The target is the bacterial PTS fructose transporter subunit IIA.

Target sequence: MKIVDLLSPAAIVPNLQATNKKAALEELADAIVGVEKDLDRQEVIGVLQERERLGSTGIGEGVAIPHGKLKDIDKLLISFGRSDSGVEFDSMDGKPARLFFLLLAPEESVGVHLKTLARISKLLKNSAVRRRLLDAPNGEEIYRVIGEEEEKL

Starting nanobody, numbered sequentially along the chain: QVQLVESGGGSVQAGGSLRLSCAASGQTSSILSMGWFRQAPGKEREGVAALLLEPGVAYYADSVKGRFTVSLDNAKNTVYLQMNSLKPEDTALYYCAAARGTPKRPLRPEGYDYWGQGTQVTVSA

Computed backbone of the complex, before any changes:
Amino acid sequence: MKIVDLLSPAAIVPNLQATNKKAALEELADAIVGVEKDLDRQEVIGVLQERERLGSTGIGEGVAIPHGKLKDIDKLLISFGRSDSGVEFDSMDGKPARLFFLLLAPEESVGVHLKTLARISKLLKNSAVRRRLLDAPNGEEIYRVIGEEEEKL
Amino acid sequence: QVQLVESGGGSVQAGGSLRLSCAASGQTSSILSMGWFRQAPGKEREGVAALLLEPGVAYYADSVKGRFTVSLDNAKNTVYLQMNSLKPEDTALYYCAAARGTPKRPLRPEGYDYWGQGTQVTVSA
Repeated sequence: MKIVDLLSPAAIVPNLQATNKKAALEELADAIVGVEKDLDRQEVIGVLQERERLGSTGIGEGVAIPHGKLKDIDKLLISFGRSDSGVEFDSMDGKPARLFFLLLAPEESVGVHLKTLARISKLLKNSAVRRRLLDAPNGEEIYRVIGEEEEKL
Repeated sequence: QVQLVESGGGSVQAGGSLRLSCAASGQTSSILSMGWFRQAPGKEREGVAALLLEPGVAYYADSVKGRFTVSLDNAKNTVYLQMNSLKPEDTALYYCAAARGTPKRPLRPEGYDYWGQGTQVTVSA
């Protein structure tokens, strides 16, 4: 399943205002709650924070992939965020995170969310892809770049 | 309550390949990270490779990059270490390790909760 089939353009935050982990998770969660009307904002933030307590989802090289499982959804939900200034996210390499994919999975999901997480991490492993995303002028172009680059996976 | 059992060690000539396996059993659903460490006689245990199971990101020591690959067979609860282009300096006792979280430093042993008994790899010139 392609990332762009799961990602609403309306859930892209091209200019994250957050400077820390808590604020970034809230901003990304708000983007998903904005497109998925049946979500409880506090429950979404809660599952993301619980996952972060087991160790940061900032994987280094400016990338973070926050994720969690929710009881009351029946499909994967994704948002994307970009920060020009960077977010203090306690990443593996000690550097700020600038590109974010947030993923919410049904609590009973098996394998599908793992494949999607792996696809996202493989996409963002490519430094040229990261540069294209950082240089994109707006959310529409971010969406186009994601779709184009994942075809090459 | 996680048990880790390594296998696949042995003797090989330089330039050869080996594939190590680490079978996990018990409460494996709580494991988020797995790693391979090694210890040569008279040396400290060092991280070789680590795998964050979600999102499937691997980290490698500089000395093995391009030669070793870590992977997971989720259906068998088994992590593999494919070792290619082996060198005599790769000779060591290789340990599998697992963590309930994401270690801040994946190639350092301090973040790992469970350890296997080790499997010997010997690479002759």

All complexes here are computer models, and the binding outcomes drawn from them are predictions, not measurements.

## Variant 1

Binder Tyr59 (CDR2) goes to Val and Pro106 (CDR3) to Trp. Both rest against target Met92, and the tyrosine also hydrogen-bonds to the backbone of target Ile59. The pair is predicted to weaken binding greatly. No reliable pose emerges; valine cannot supply that hydrogen bond and tryptophan may crowd the methionine, but their effects are not separable.

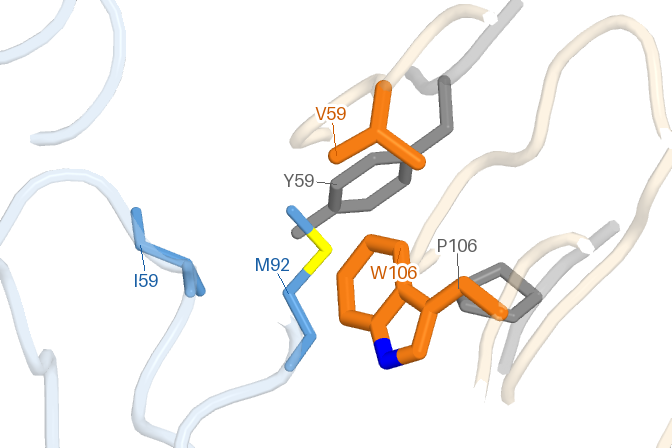
Tyr59 to Val and Pro106 to Trp near target Ile59 and Met92, with old side chains gray, new ones orange and target residues blue. In every panel, a dashed line is a polar contact in that particular model; the text goes by what most predictions agree on, which may be fewer bonds.

## Variant 2

Binder Glu54 (CDR2), which lies against target Leu114, becomes Asp. This alone is predicted to weaken binding sharply. The model finds no convincing placement. Since the charge is preserved, glutamate's extra reach probably matters.

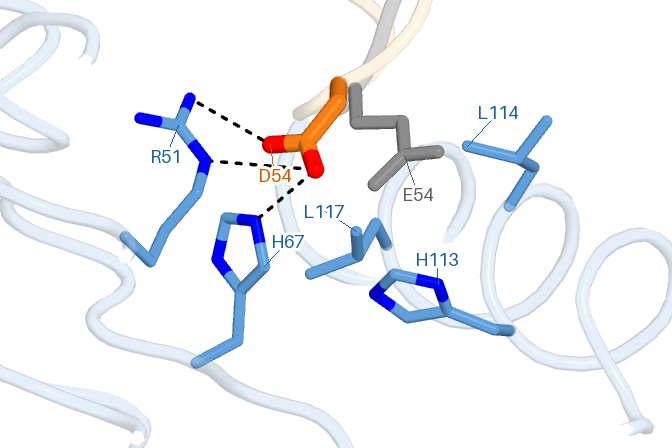
Glu54 to Asp beside target Arg51, His67 and Leu114.

## Variant 3

The binder substitutions are Pro55 to Leu (CDR2) and Arg100 to Lys (CDR3). The proline contacts target Ile59, Ile65 and Leu117 and makes a backbone hydrogen bond to Ser121; the arginine only grazes target Leu54. Together they are predicted to strengthen binding, and this variant becomes the incumbent.

Leu55 keeps the contacts with target Ile65, Leu117 and Ser121, while Lys100 has no lasting partner. Binder Glu54 gains a salt bridge to target Arg51 and a hydrogen bond to His67, and binder Leu52 now meets target Met92. Replacing the rigid proline may let CDR2 settle better, though neither substitution is tested alone.

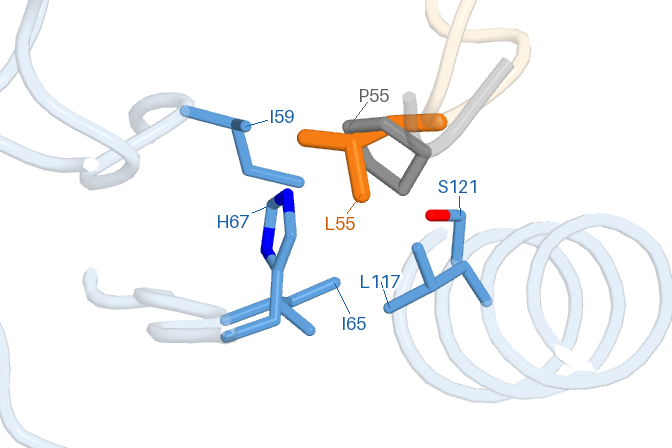
Pro55 to Leu among target Ile59, Ile65, Leu117 and Ser121.

## Variant 4

In the binder, Leu32 (CDR1) goes to Phe, Leu55 to Ile, Val57 (CDR2) to Glu and Tyr59 to Pro. Leu32 touches target Leu54, Leu55 sits on target Ile65 and Leu117, and Val57 and Tyr59 both engage target Ile59. Predicted binding is much weaker. With no dependable pose, the cause is uncertain, but a charge beside isoleucine and a proline in place of a hydrogen-bonding tyrosine are plausible liabilities.

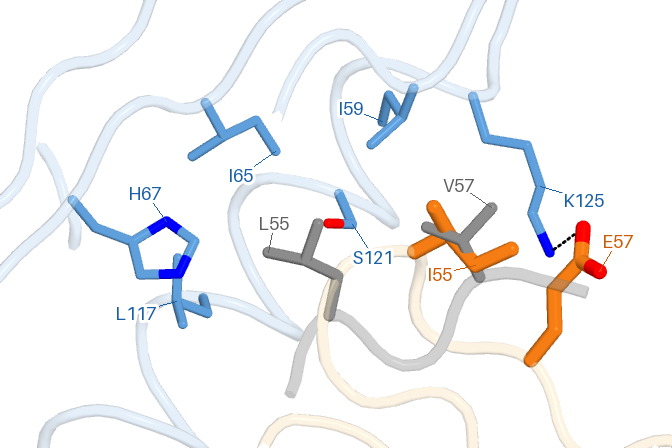
Leu55 to Ile and Val57 to Glu near target Ile59, Ile65 and Leu117.

## Variant 5

This variant takes binder Leu52 (CDR2) to Ser, Leu55 to Tyr, Tyr59 to Phe and Pro106 to Gln. Leu55 occupies the target's Ile65 and Leu117 patch, and the others surround target Met92. The combination is predicted to weaken binding substantially.

Tyr55 reaches target Ile59 and His67 but loses the Ser121 hydrogen bond, and binder Glu54 stops packing against His67. Phe59 keeps target Met92 without bonding to Ile59, Ser52 loses contact, and Gln106 merely brushes the methionine. Lost hydrogen bonds and thinner nonpolar cover probably both contribute.

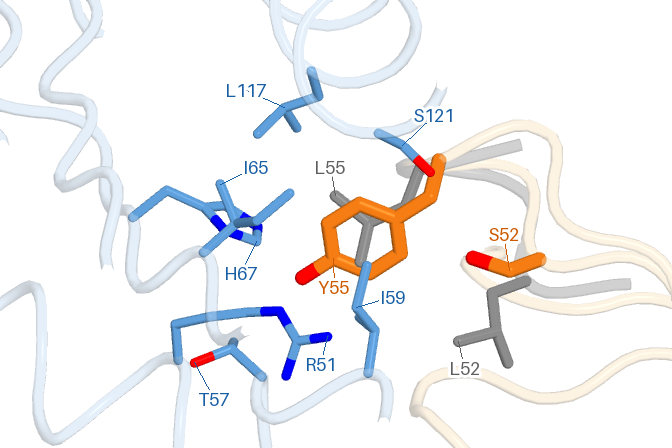
Leu55 to Tyr and Leu52 to Ser, with target Ile59, Ile65, His67 and Leu117.

## Variant 6

Binder Leu52 becomes Tyr, Val57 Leu, Tyr59 Leu and Thr102 (CDR3) Ser. Val57 and Tyr59 touch target Ile59, and all but Val57 touch target Met92. Thr102 also lies against target Gly55 and hydrogen-bonds to Arg51 and the Leu54 backbone. A large weakening of binding is predicted.

Tyr52 and Leu57 keep their partners, and Ser102 retains the hydrogen bonds. However, binder positions 59, 102 and 106 all leave target Met92, and the Ile59 hydrogen bond disappears. Uncovering the methionine is a likely cost.

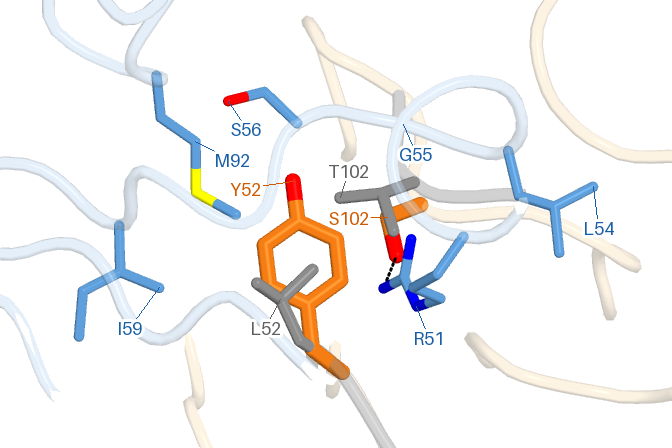
Thr102 to Ser and Leu52 to Tyr near target Arg51, Leu54, Gly55 and Met92.

## Variant 7

In binder CDR3, Thr102 goes to Trp and Lys104 to Asp. The threonine nestles against target Leu54 and Gly55; the lysine forms a salt bridge with target Asp90 in the starting model. These substitutions are predicted to weaken binding severely. No pose is trustworthy. Tryptophan may not fit so near the target backbone, and the new aspartate could repel Asp90.

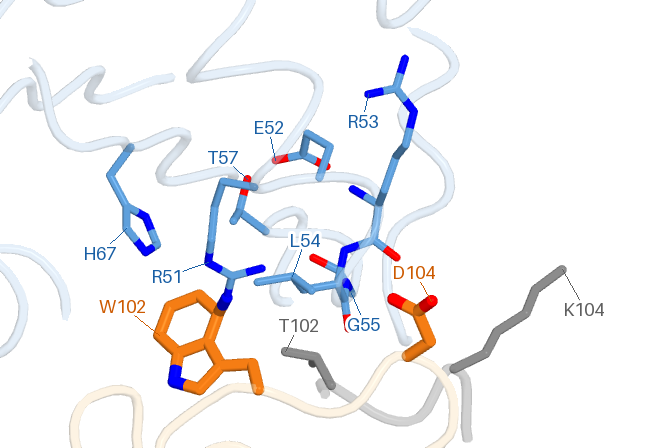
Thr102 to Trp and Lys104 to Asp, with target Arg51, Leu54 and Gly55.

## Variant 8

Binder Leu32, on target Leu54, becomes Asn, and binder Leu55, on target Ile65 and Leu117, becomes Ala. Binding is predicted to be far weaker. The complex has no well-defined arrangement, perhaps because both substitutions withdraw nonpolar surface from hydrophobic partners.

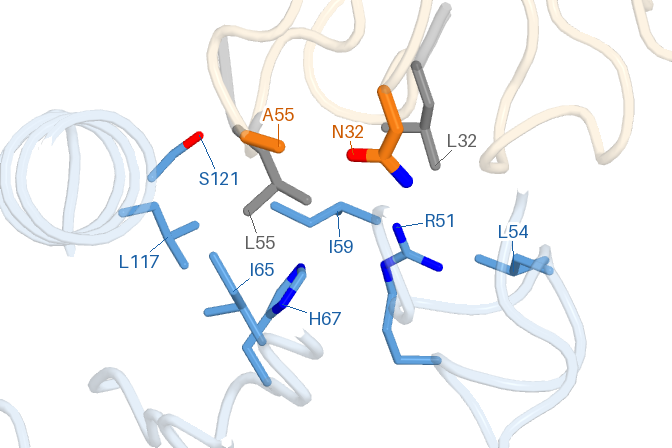
Leu55 to Ala and Leu32 to Asn, with target Leu54, Ile65 and Leu117.

## Variant 9

The binder receives Leu32 to Tyr, Leu52 to Phe, Tyr59 to Phe and Thr102 to Lys. Leu32 contacts target Leu54, and the rest border target Met92. The set is predicted to weaken binding heavily. No credible pose results. Phe59 lacks a hydrogen-bonding hydroxyl, and Lys102 would bring positive charge near target Arg51, but neither can be singled out.

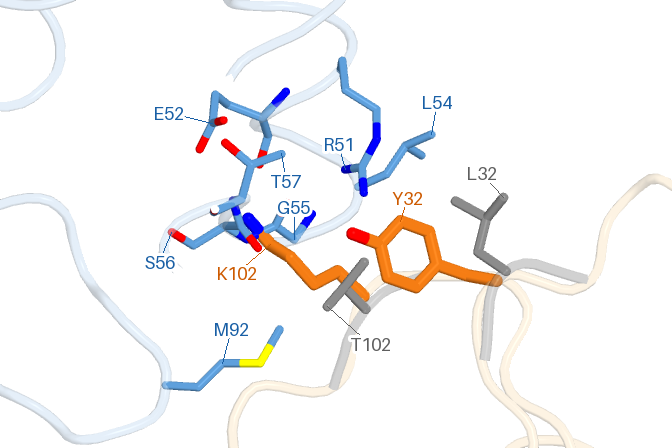
Thr102 to Lys and Leu32 to Tyr, laid onto the incumbent's pose near target Arg51, Leu54 and Met92.

## Variant 10

Binder Tyr59 goes to Pro and Pro106 to Ala, changing side chains that lean on target Met92. The prediction is for much weaker binding. The model cannot place the binder with confidence; smaller residues would presumably expose the methionine and forfeit the hydrogen bond to target Ile59.

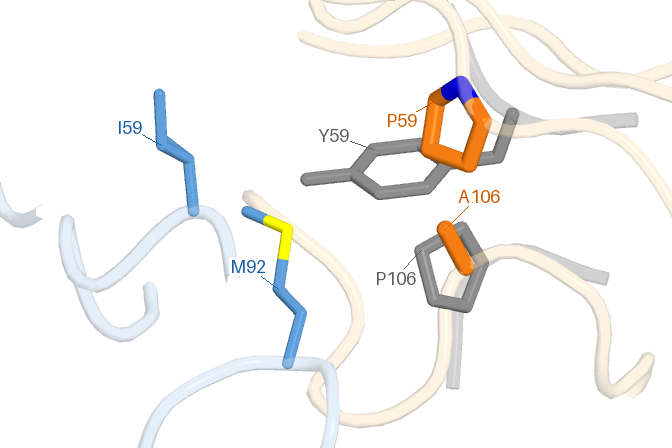
Tyr59 to Pro and Pro106 to Ala beside target Ile59 and Met92.

## Variant 11

Binder Gly101 (CDR3), barely reaching target Leu54, becomes Gln, and Pro106, on target Met92, becomes Arg. This pairing is predicted to weaken binding markedly. Gln101 packs against the leucine and Arg106 still meets the methionine, so contacts alone do not explain the loss. Polar groups may suit these greasy partners poorly.

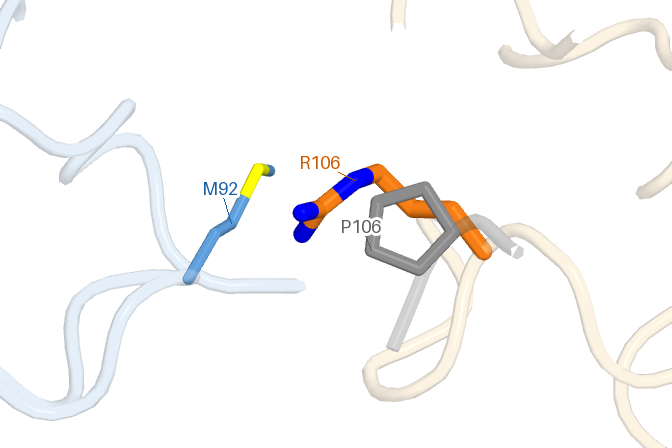
Pro106 to Arg next to target Met92.

## Variant 12

Binder Gly101, at the edge of target Leu54, changes alone to Thr. Predicted binding is essentially unchanged, and the incumbent stays. Threonine also only skims the leucine, suggesting room for a small side chain but little reward.

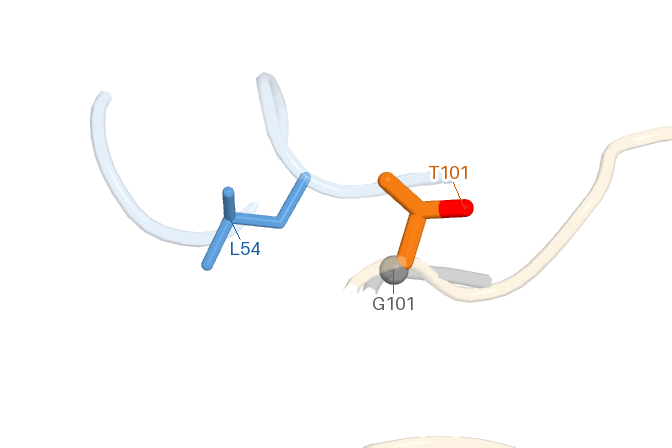
Gly101 to Thr next to target Leu54.

## Variant 13

Binder Leu32 goes to Arg, Glu54 to Trp, Thr102 to Tyr and Pro106 to Ala. Leu32 and Thr102 engage target Leu54, Glu54 bonds to target Arg51 and His67, and Pro106 touches target Met92. The variant is predicted to weaken binding drastically. It yields no reliable complex. Tryptophan cannot form the salt bridge, and added bulk may obstruct the fit, though the substitutions are confounded.

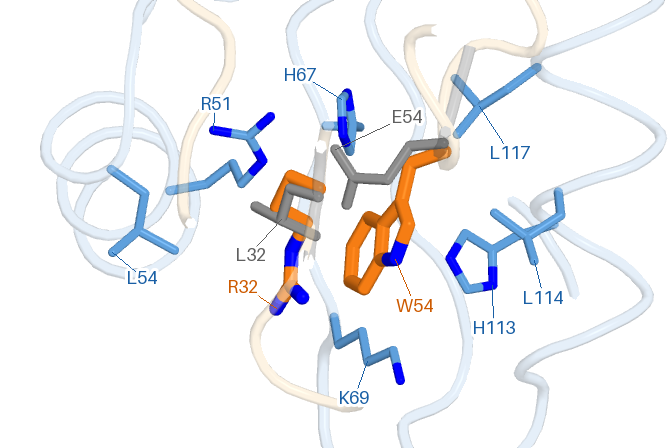
Glu54 to Trp and Leu32 to Arg near target Arg51, Leu54, His67 and Leu114.

## Variant 14

Binder Gly56 (CDR2), which has no persistent target contact, becomes Leu. The substitution is predicted to strengthen binding, giving a new incumbent. Leu56 rests on Ala118 in a target helix. Alanine's small side chain likely leaves room for leucine to extend the hydrophobic contact begun by binder Leu55.

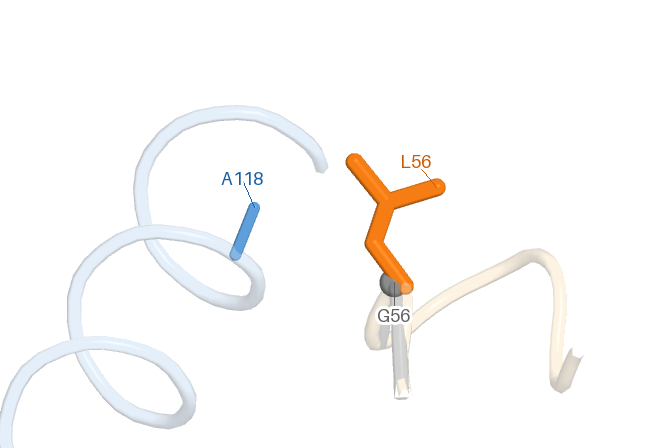
Gly56 to Leu beside target Ala118.

## Variant 15

Binder CDR3 takes Gly101 to Thr, Thr102 to Val, Pro106 to Leu and Leu107 to Phe. In the incumbent, Gly101 grazes target Leu54, Thr102 hydrogen-bonds to the target backbone at Leu54, Gly55 and Ser56, Thr102 and Pro106 touch target Met92, and Leu107 has no steady partner. Binding is predicted to strengthen, and all the substitutions carry forward.

Val102 gives up threonine's side-chain hydrogen bonds but keeps the backbone bond to target Leu54 and the packing on Gly55 and Met92. Leu106 also covers Met92, while Thr101 and Phe107 add little or no contact. A more hydrophobic setting for the methionine may explain the gain, but no single substitution can be credited.

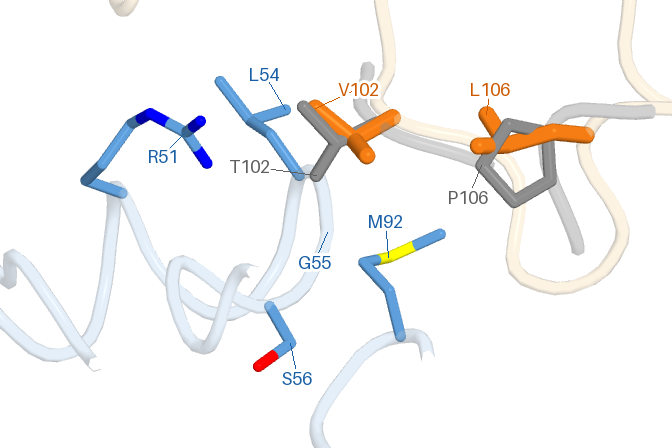
Thr102 to Val and Pro106 to Leu near target Leu54, Gly55 and Met92.

## Variant 16

Binder Glu54 goes to Phe and Leu55 to Ile. The glutamate bonds to target Arg51 and His67; the leucine lies on target Ile65 and Leu117. The change is predicted to weaken binding considerably. No convincing pose remains. Phenylalanine cannot replace the carboxylate's interactions, and isoleucine's branching may also fit poorly.

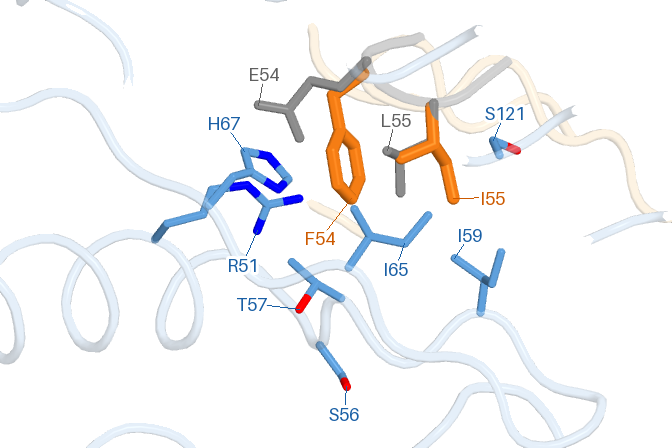
Glu54 to Phe and Leu55 to Ile, laid onto the incumbent's pose near target Arg51, Ile65 and His67.

## The resulting design

Variant 15 is the best overall, with a confidently modeled interface and far stronger predicted binding than the start. It carries Pro55 to Leu, Gly56 to Leu, Arg100 to Lys, Gly101 to Thr, Thr102 to Val, Pro106 to Leu and Leu107 to Phe.

Final sequence: QVQLVESGGGSVQAGGSLRLSCAASGQTSSILSMGWFRQAPGKEREGVAALLLELLVAYYADSVKGRFTVSLDNAKNTVYLQMNSLKPEDTALYYCAAAKTVPKRLFRPEGYDYWGQGTQVTVSA

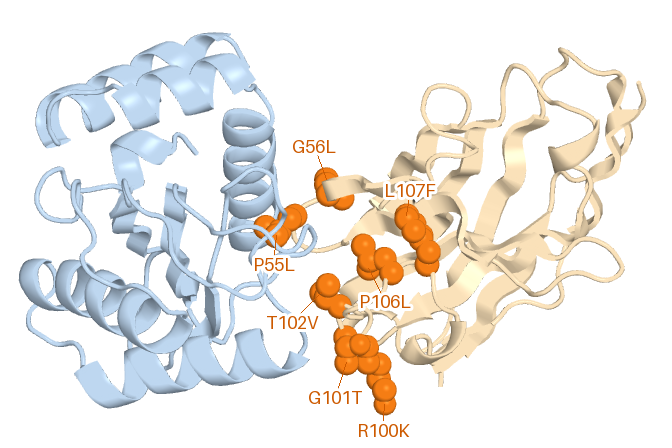
The whole final complex, with the target pale blue, the binder pale orange and side chains that differ from the start as orange spheres.

## What the predictions favor

The predictions favor a largely aliphatic binder surface: Leu32 on target Leu54, Leu55 on target Ile65 and Leu117, Leu56 on target Ala118 and Val57 on target Ile59. Target Met92 is best covered by binder Tyr59, a compact Val102 and Leu106.

Polar interactions sit within this surface. Binder Glu54 reaches target Arg51 and His67, binder Tyr59 bonds to the target Ile59 backbone, and the binder backbone at 55 and 102 bonds to target Ser121 and Leu54, respectively.

The models argue against shortening or replacing binder Glu54. They also disfavor losing Tyr59, putting bulky residues at 102 and bringing polar or charged groups onto the hydrophobic patches, although those cautions rest on combined substitutions.